A phenylalanine near the C-terminus marked the binding site on OsmC, an osmotically inducible protein from Paenibacillus. It lay on a β-strand, beside a helix bearing both polar and nonpolar side chains. All structures and effects described here were computed by a model, not measured.

The target sequence was: MANQKLSLNTVWYGNAKGNGIIKSENFQTQIAIPVSKGGSGEGVEPKKLLMSSAAACYLMTLTYMLEQNRIPVLGLSMDTEGNTAPNGQLSITHRPHIVLKKSEATNQDVSMAETLMRNAEENCQIGQLLVKADVQITIEGHVSFEAE

The starting design, a 71-residue minibinder, was: DAERDRLFAELVDAAVAFAERHGEIRSIDFRMKRDGAVSVRIEWEEGGERREPKADSPDGMRELIEELRRQ

Predicted starting complex, target first:
Amino acid sequence: MANQKLSLNTVWYGNAKGNGIIKSENFQTQIAIPVSKGGSGEGVEPKKLLMSSAAACYLMTLTYMLEQNRIPVLGLSMDTEGNTAPNGQLSITHRPHIVLKKSEATNQDVSMAETLMRNAEENCQIGQLLVKADVQITIEGHVSFEAE
Amino acid sequence: DAERDRLFAELVDAAVAFAERHGEIRSIDFRMKRDGAVSVRIEWEEGGERREPKADSPDGMRELIEELRRQ
């Protein structure tokens, strides 16, 4: 694949208290202006879409790196938080959680998983675009052994 | 940071060994924070109390490692 064109269709219904839909072949979401800005709040706001893109990119990057390093993952989940400072700077904190298969995992797998959680941010293209835009991104990792 | 990575690896070894000496492990949970703080939560299958040792600095982590090894 030399070039892949990504396309979205976006439609808006009504006035500022209305809503809209963004869609493509495999993605659809309702959008709205948040109540704090005079809208209906009946849909996702742009900032949450931005955070969602960052979260997806990070977690997919981490998944590839875990697989490449043959880490015996039982589960992978993440919470992502976004905050705006008084000076307007956006910050994002990813709290990934890696659960390792206790019967297969070694102590070295725990250490490697921690390293990969930190390194995944540097390899996340969307995250790096946000860093260039002066968004602060922090990783607070979480690794556990759990019985299967 | 090579020193941090080395200390964390020692912490994992110490924590797992400590947990194994005190019972059959249900889970061990390592949490790392932005400021270099770490905590370890250990839960045992039966009769064990949950333990959550933590450290807020490299020196604190070295002390935690030594304490876990003593117990």
């Amino acid at each position: 694949m030399a070039n892949q064109k990504l396309s979205l269709n976006t439609v808006w219904y009504g006035n500022a208290k209305g809503n809209g839909i963004i869609k493509s072949e495999n993605f659809q979401t309702q959008i709205a202006i948040p109540v704090s800005k005079g809208g209906s709040g009946e849909g996702v706001e742009p900032k949450k879409l931005l955070m969602s893109s960052a979260a997806a990119c990070y977690l997919m990057t981490l998944t590839y790196m875990l697989e490449q390093n043959r880490i015996p993952v039982l589960g992978l989940s993440m919470d992502t938080e976004g905050n705006t400072a008084p000076n307007g700077q956006l910050s994002i904190t990813h709290r990934p959680h890696i659960v390792l298969k206790k019967s297969e995992a070694t102590n070295q797998d725990v250490s490697m998983a921690e390293t990969l959680m930190r390194n995944a941010e540097e390899n996340c293209q969307i995250g790096q675009l946000l860093v260039k835009a002066d968004v602060q991104i922090t990783i607070e990792g979480h690794v556990s052994f759990e019985a299967e | 940071d090579a020193e941090r990575d080395r200390l964390f690896a020692e912490l994992v070894d110490a924590a797992v060994a400590f947990a194994e000496r005190h019972g059959e492990i249900r889970s061990i949970d390592f949490r790392m924070k932005r400021d270099g703080a770490v905590s370890v939560r250990i839960e045992w299958e039966e009769g064990g109390e949950r333990r959550e040792p933590k450290a807020d600095s490299p020196d604190g982590m070295r002390e935690l490692i030594e304490e876990l090894r003593r117990q």

The binder's first strand paired with the target strand running through Val143 and Phe145, while its first helix lay against the target helix spanning Asn107 to Arg118. Each variant was built on the best design so far, called the baseline, and compared with it.

## Variant 1: F30M and R34Q

Binder Phe30, in the first strand, rested on target Val110 and hydrogen-bonded through its backbone to Val143. Binder Arg34, in the following loop, touched target Thr138. The model suggested that F30M with R34Q greatly hindered recognition of the target, and both were discarded.

No reliable binding arrangement emerged. A flexible methionine may have filled the space beside Val110 less well than a flat ring, but the shorter, uncharged side chain at position 34 could also have been responsible.

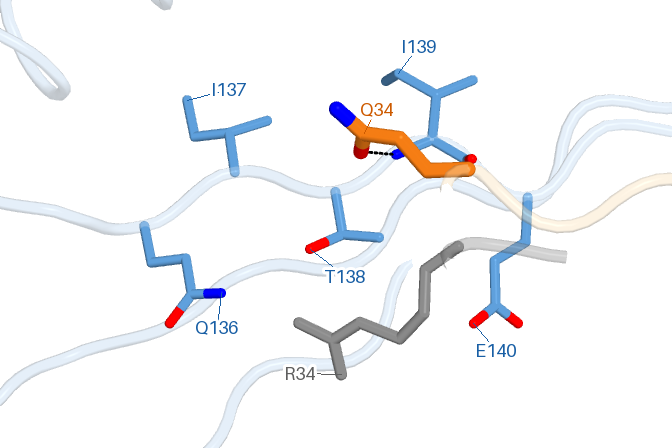
R34Q is shown near target Thr138 and Glu140, with the old side chain in gray, the new one in orange and target residues in blue. The close-ups each come from a single predicted structure, whose polar contacts are dashed; the discussion ignores those that don't recur across predictions.

## Variant 2: E24R and M32R

Binder Glu24 occupied a loop and had no lasting contact with the target. Binder Met32, in the first strand, lay against target Glu114 and Gly141 and shared a backbone hydrogen bond with the latter. Given E24R and M32R, the model expected improved binding, and this variant became the baseline.

Arg24 stayed clear of the target. Arg32 lost the Gly141 contacts but formed a salt bridge with Glu114, replacing the one made by binder Arg4. Elsewhere, binder Glu20 paired with target Lys102, binder Phe30 reached target Phe145, and binder Phe8 left target Val110. Placing a positive charge against Glu114 plausibly outweighed repulsion from nearby target Arg118, although the two substitutions were not separated here.

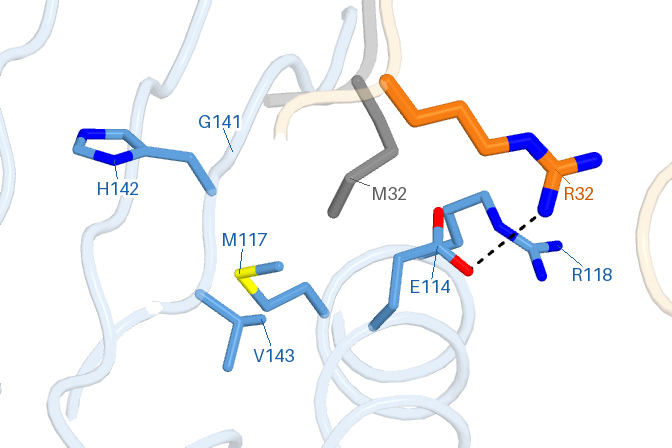
M32R is shown with target Glu114, Arg118 and Gly141.

## Variant 3: D5E, F8Q and F30Y

In the binder's first helix, Asp5 formed a salt bridge with target Arg118 while lying near Glu114, and Phe8 leaned on Glu114. Binder Phe30 touched target Val110 and Phe145. When D5E, F8Q and F30Y were introduced, the predicted complex was much weaker, so none was kept.

The model could not place this binder with confidence. D5E preserved the charge, whereas the other substitutions brought polar groups into a largely nonpolar part of the interface. Burying such groups without hydrogen-bond partners is costly and may explain the result.

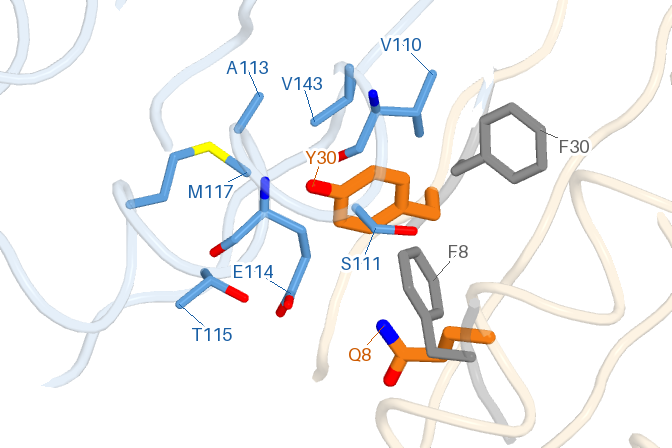
F30Y and F8Q are overlaid on the baseline's pose, near target Val110, Ser111 and Glu114.

## Variant 4: R32S

R32S shortened the binder side chain that formed the salt bridge with target Glu114. Predicted binding was likely worse than that of the baseline, and Arg32 was retained.

Ser32 still touched Glu114 and hydrogen-bonded to it, and binder Arg4 resumed its salt bridge there. However, binder Glu20 lost target Lys102, and binder Asp29 lost its hydrogen bond to target Ser144. A small neutral side chain apparently could not replace arginine's reach and charge. Because Arg24 was still present, this result supported a contribution from Arg32 itself.

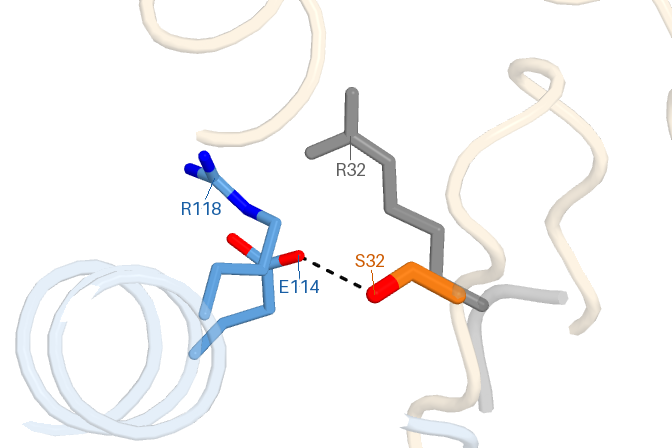
R32S is shown beside target Glu114 and Arg118.

## Variant 5: D29A, R32Y and E45R

Binder Asp29, in the first strand, hydrogen-bonded to target His142 and Ser144. Binder Arg32 paired with target Glu114, and Glu45, in a binder loop, only grazed target Ala147. The model suggested that D29A, R32Y and E45R together severely impaired recognition, and the baseline stood.

There was no dependable complex to inspect. Alanine cannot make side-chain hydrogen bonds and tyrosine lacks a positive charge, so the loss of polar pairing at both positions was a reasonable explanation, though no single substitution could be blamed.

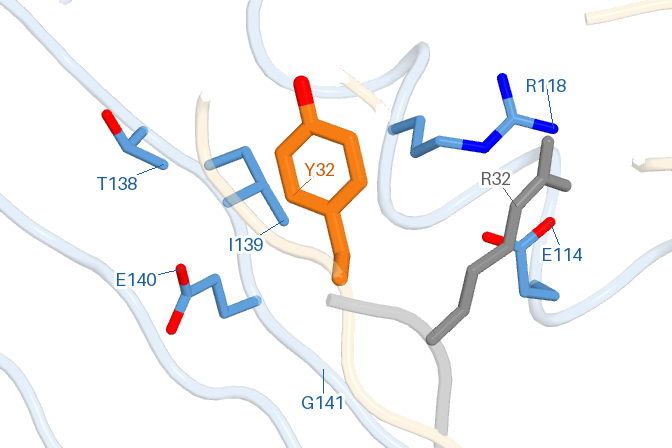
R32Y is overlaid on the baseline's pose, near target Glu114, Arg118 and Gly141.

## Variant 6: F8I, F30L and R32M

These substitutions put aliphatic side chains in place of binder Phe8 and Arg32, both against target Glu114, and binder Phe30, against target Val110 and Phe145. With all three, the model expected greatly diminished binding, and they were dropped.

The binder found no convincing position. Methionine at position 32 had been compatible with the starting complex, which cast suspicion on the loss of the rings. Hydrophobicity alone may have been insufficient without phenylalanine's size and shape.

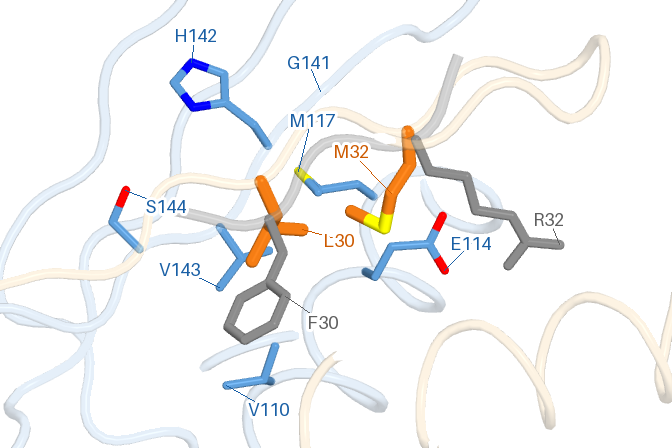
F30L and R32M are overlaid on the baseline's pose, near target Val110, Glu114 and Val143.

## Variant 7: V12A, V16L and R32L

On the binder's first helix, Val12 touched target Asn107 and Val110, and Val16 touched Asn107 and Phe145. Binder Arg32 supplied the salt bridge to target Glu114. Once V12A, V16L and R32L were introduced, the modelled complex was far weaker, and the variant was rejected.

Its placement was too uncertain to assign contacts. Shrinking one valine and enlarging the other may have spoiled the helix's fit, while leucine at position 32 removed a charge pair. These effects could not be disentangled.

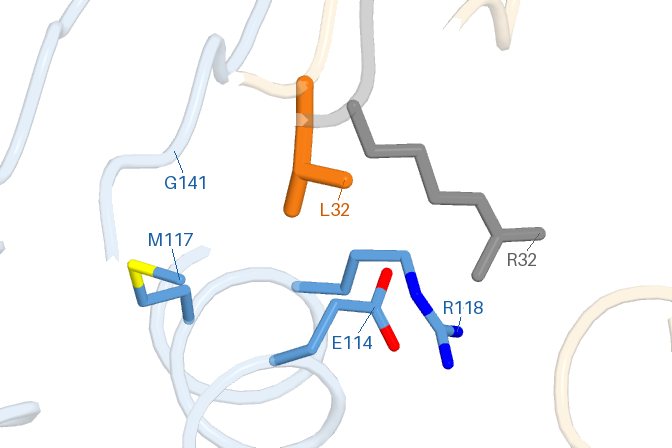
R32L is shown with target Glu114, Met117, Arg118 and Gly141.

## Variant 8: D59A

Asp59 sat in the binder's second helix and made no consistent target contact. With D59A, predicted binding was about equal to that of the baseline, which remained in place.

Ala59 was likewise out of contact, as suited a position away from the interface. Binder Phe30 no longer touched target Phe145, suggesting that this particular contact was dispensable.

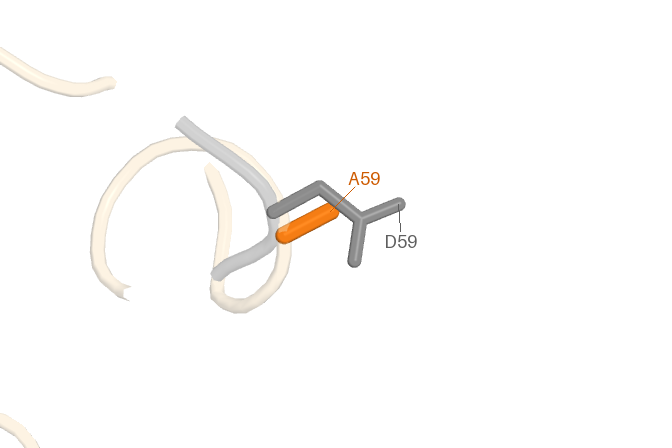
D59A is shown, with no target residue close enough to draw.

## Variant 9: H22R

Binder His22, toward the end of the first helix, had no regular partner on the target. The model suggested that H22R left recognition essentially unaffected, and it was not adopted.

Arg22 found no partner either. An added positive charge presumably offered little without an acidic target residue to engage.

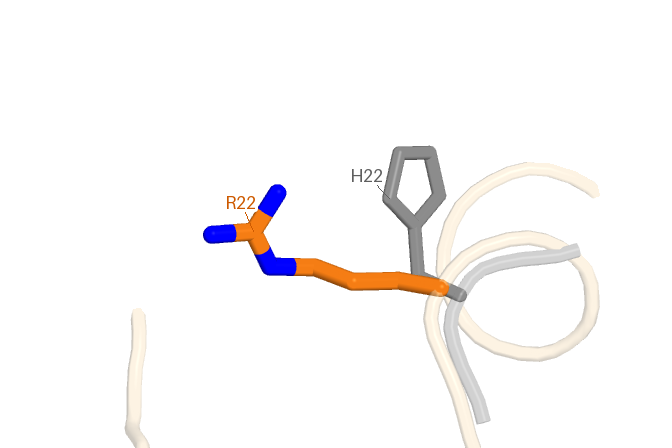
H22R is shown, with no target residue in drawing range.

## Variant 10: F8V and I28Y

Binder Phe8 lay against target Glu114, while binder Ile28 helped join the paired strands through a backbone hydrogen bond to target Phe145. Given F8V and I28Y, the model expected much poorer binding, and neither was carried forward.

No well-defined complex resulted. Valine may have left a gap at position 8, or the bulky tyrosine may have pushed the strands apart. Every replacement of Phe8 had fared badly, but always in company with other substitutions.

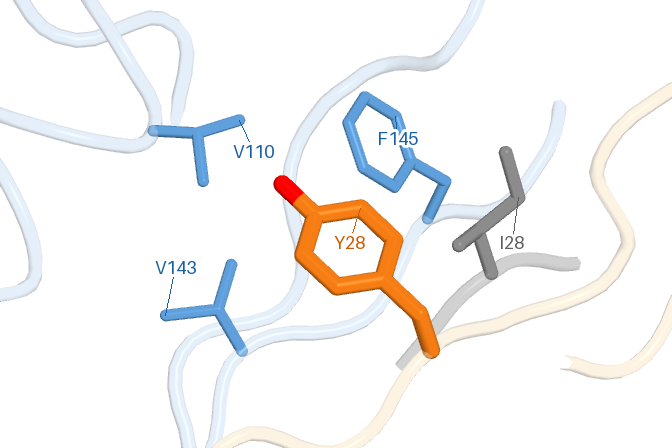
I28Y is shown near target Val110, Val143 and Phe145.

## Variant 11: I25F

Binder Ile25, in the loop before the first strand, only brushed target Lys102 and Ala147. When I25F was introduced, the predicted complex was tighter, and this variant became the baseline.

Phe25 settled against both residues. Its larger ring probably bridged a gap that isoleucine had left, covering the alanine and the hydrocarbon portion of the lysine. Binder Phe8 also gained contact with target Ser111, while binder Phe30 lost contact with target Phe145.

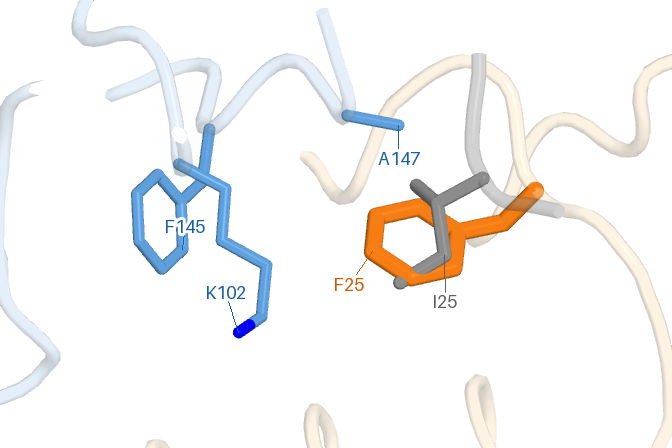
I25F is shown with target Lys102, Phe145 and Ala147.

## Variant 12: E45A

In this baseline, the binder's loop residue Glu45 had no persistent target contact. Predicted binding with E45A was roughly the same as before, so the glutamate stayed.

Ala45 also remained off the target, suggesting that the acidic side chain had contributed little to the interface.

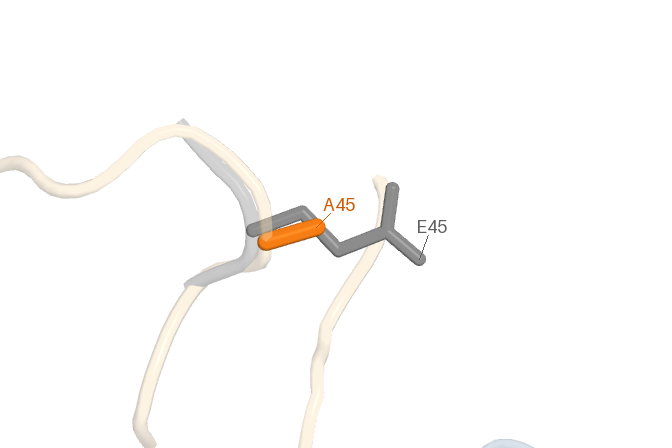
E45A is shown, with no target residue near enough to include.

## Variant 13: A9P, G47E and D59A

Binder Ala9, in the first helix, made marginal contact with target Ser111. Binder Gly47, in a loop, and Asp59, in the second helix, had no stable target contacts. The model suggested that A9P, G47E and D59A together enhanced recognition, and all three entered the baseline.

Pro9 nestled against Ser111, and binder Asp5 was no longer close to the like charge of target Glu114. Glu47 and Ala59 stayed off the interface. Proline usually disturbs a helix, but here its ring may have improved the local fit. That inference was tentative: D59A alone had been neutral earlier, but A9P was never separated from G47E.

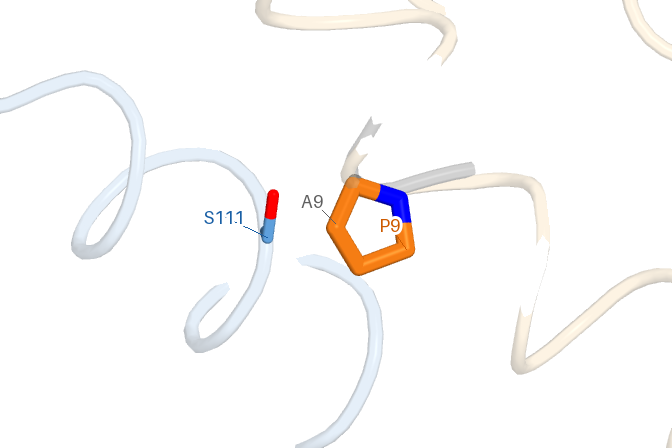
A9P is shown beside target Ser111.

## Variant 14: V12K and D29E

Binder Val12 rested on target Asn107 and Val110, and binder Asp29 hydrogen-bonded to target His142 and Ser144. Given V12K and D29E, the model expected sharply diminished binding, and both were set aside.

No trustworthy arrangement was obtained. Lysine may have forced a long, charged side chain into a space suited to valine. Glutamate kept aspartate's charge, but its extra methylene could have misaligned the hydrogen bonds. Either might have sufficed.

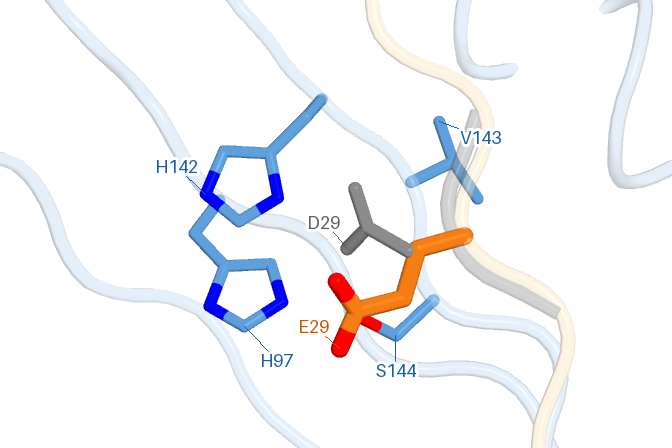
D29E is overlaid on the baseline's pose, near target His97, His142 and Ser144.

## Variant 15: R26K and P53F

Binder Arg26, at the start of the first strand, hydrogen-bonded through its backbone to target Ala147. Pro53, in a binder loop, did not engage the target. With R26K and P53F introduced, the predicted complex was scarcely different, and the baseline was kept.

Lys26 preserved the hydrogen bond, and Phe53 gained no contact. The exchange at position 26 was probably tolerated because the interaction used main-chain atoms.

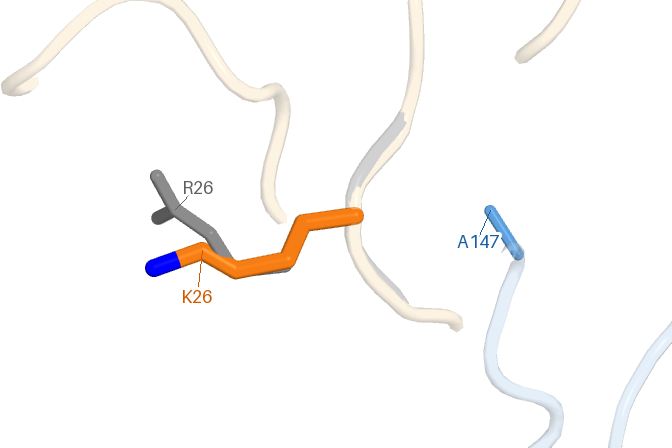
R26K is shown next to target Ala147.

## Variant 16: D13L

Binder Asp13, in the first helix, hydrogen-bonded to target Asn107. With D13L, predicted binding was far worse than that of the baseline, and the aspartate was retained.

The model no longer located the binder reliably. Leucine cannot accept a hydrogen bond from the asparagine amide, so the substitution probably removed an anchor for the helix. Here the loss could be traced to a single position.

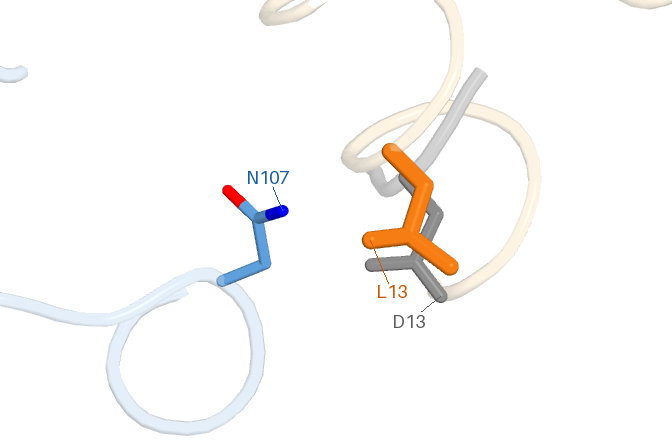
D13L is shown beside target Asn107.

## What the predictions favored

The best design was variant 13, which carried A9P, E24R, I25F, M32R, G47E and D59A. Its interface was modelled with confidence, and its predicted binding was far better than that of the starting design.

Its sequence was: DAERDRLFPELVDAAVAFAERHGRFRSIDFRRKRDGAVSVRIEWEEEGERREPKADSPAGMRELIEELRRQ

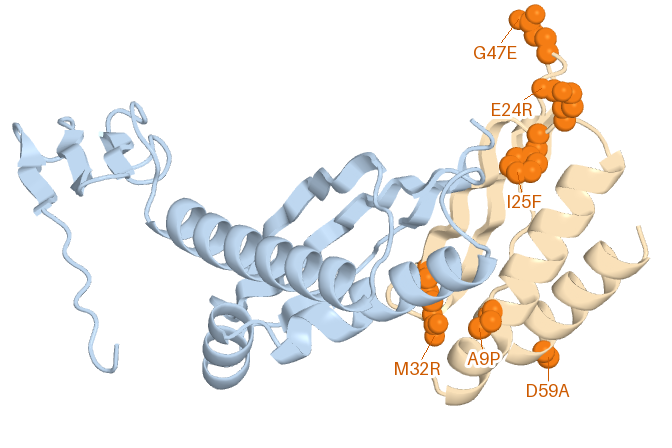
The whole final complex is shown with the target in pale blue, the binder in pale orange and side chains that differ from the start as orange spheres.

The predictions favored a binder strand paired with the target's, with backbone hydrogen bonds from binder positions 26, 28, 30 and 32 to target Ala147, Phe145, Val143 and Gly141. Single substitutions gave the clearest side-chain preferences: aspartate at 13 for target Asn107, phenylalanine at 25 for Lys102 and Ala147, and arginine at 32 for Glu114.

Combined substitutions suggested, less firmly, keeping phenylalanines at binder positions 8 and 30 and valines at 12 and 16 against the target helix, isoleucine at 28 near Phe145, and aspartate at 29 for His142 and Ser144. Proline at 9 appeared to suit target Ser111, while binder Asp5 and Glu20 complemented target Arg118 and Lys102.

The changes to avoid were those that removed hydrogen-bond or charge partners, or altered the size or polarity of the central packing residues. Substitutions tried at binder positions 22, 26, 45, 53 and 59 made little predicted difference unless accompanied by changes elsewhere.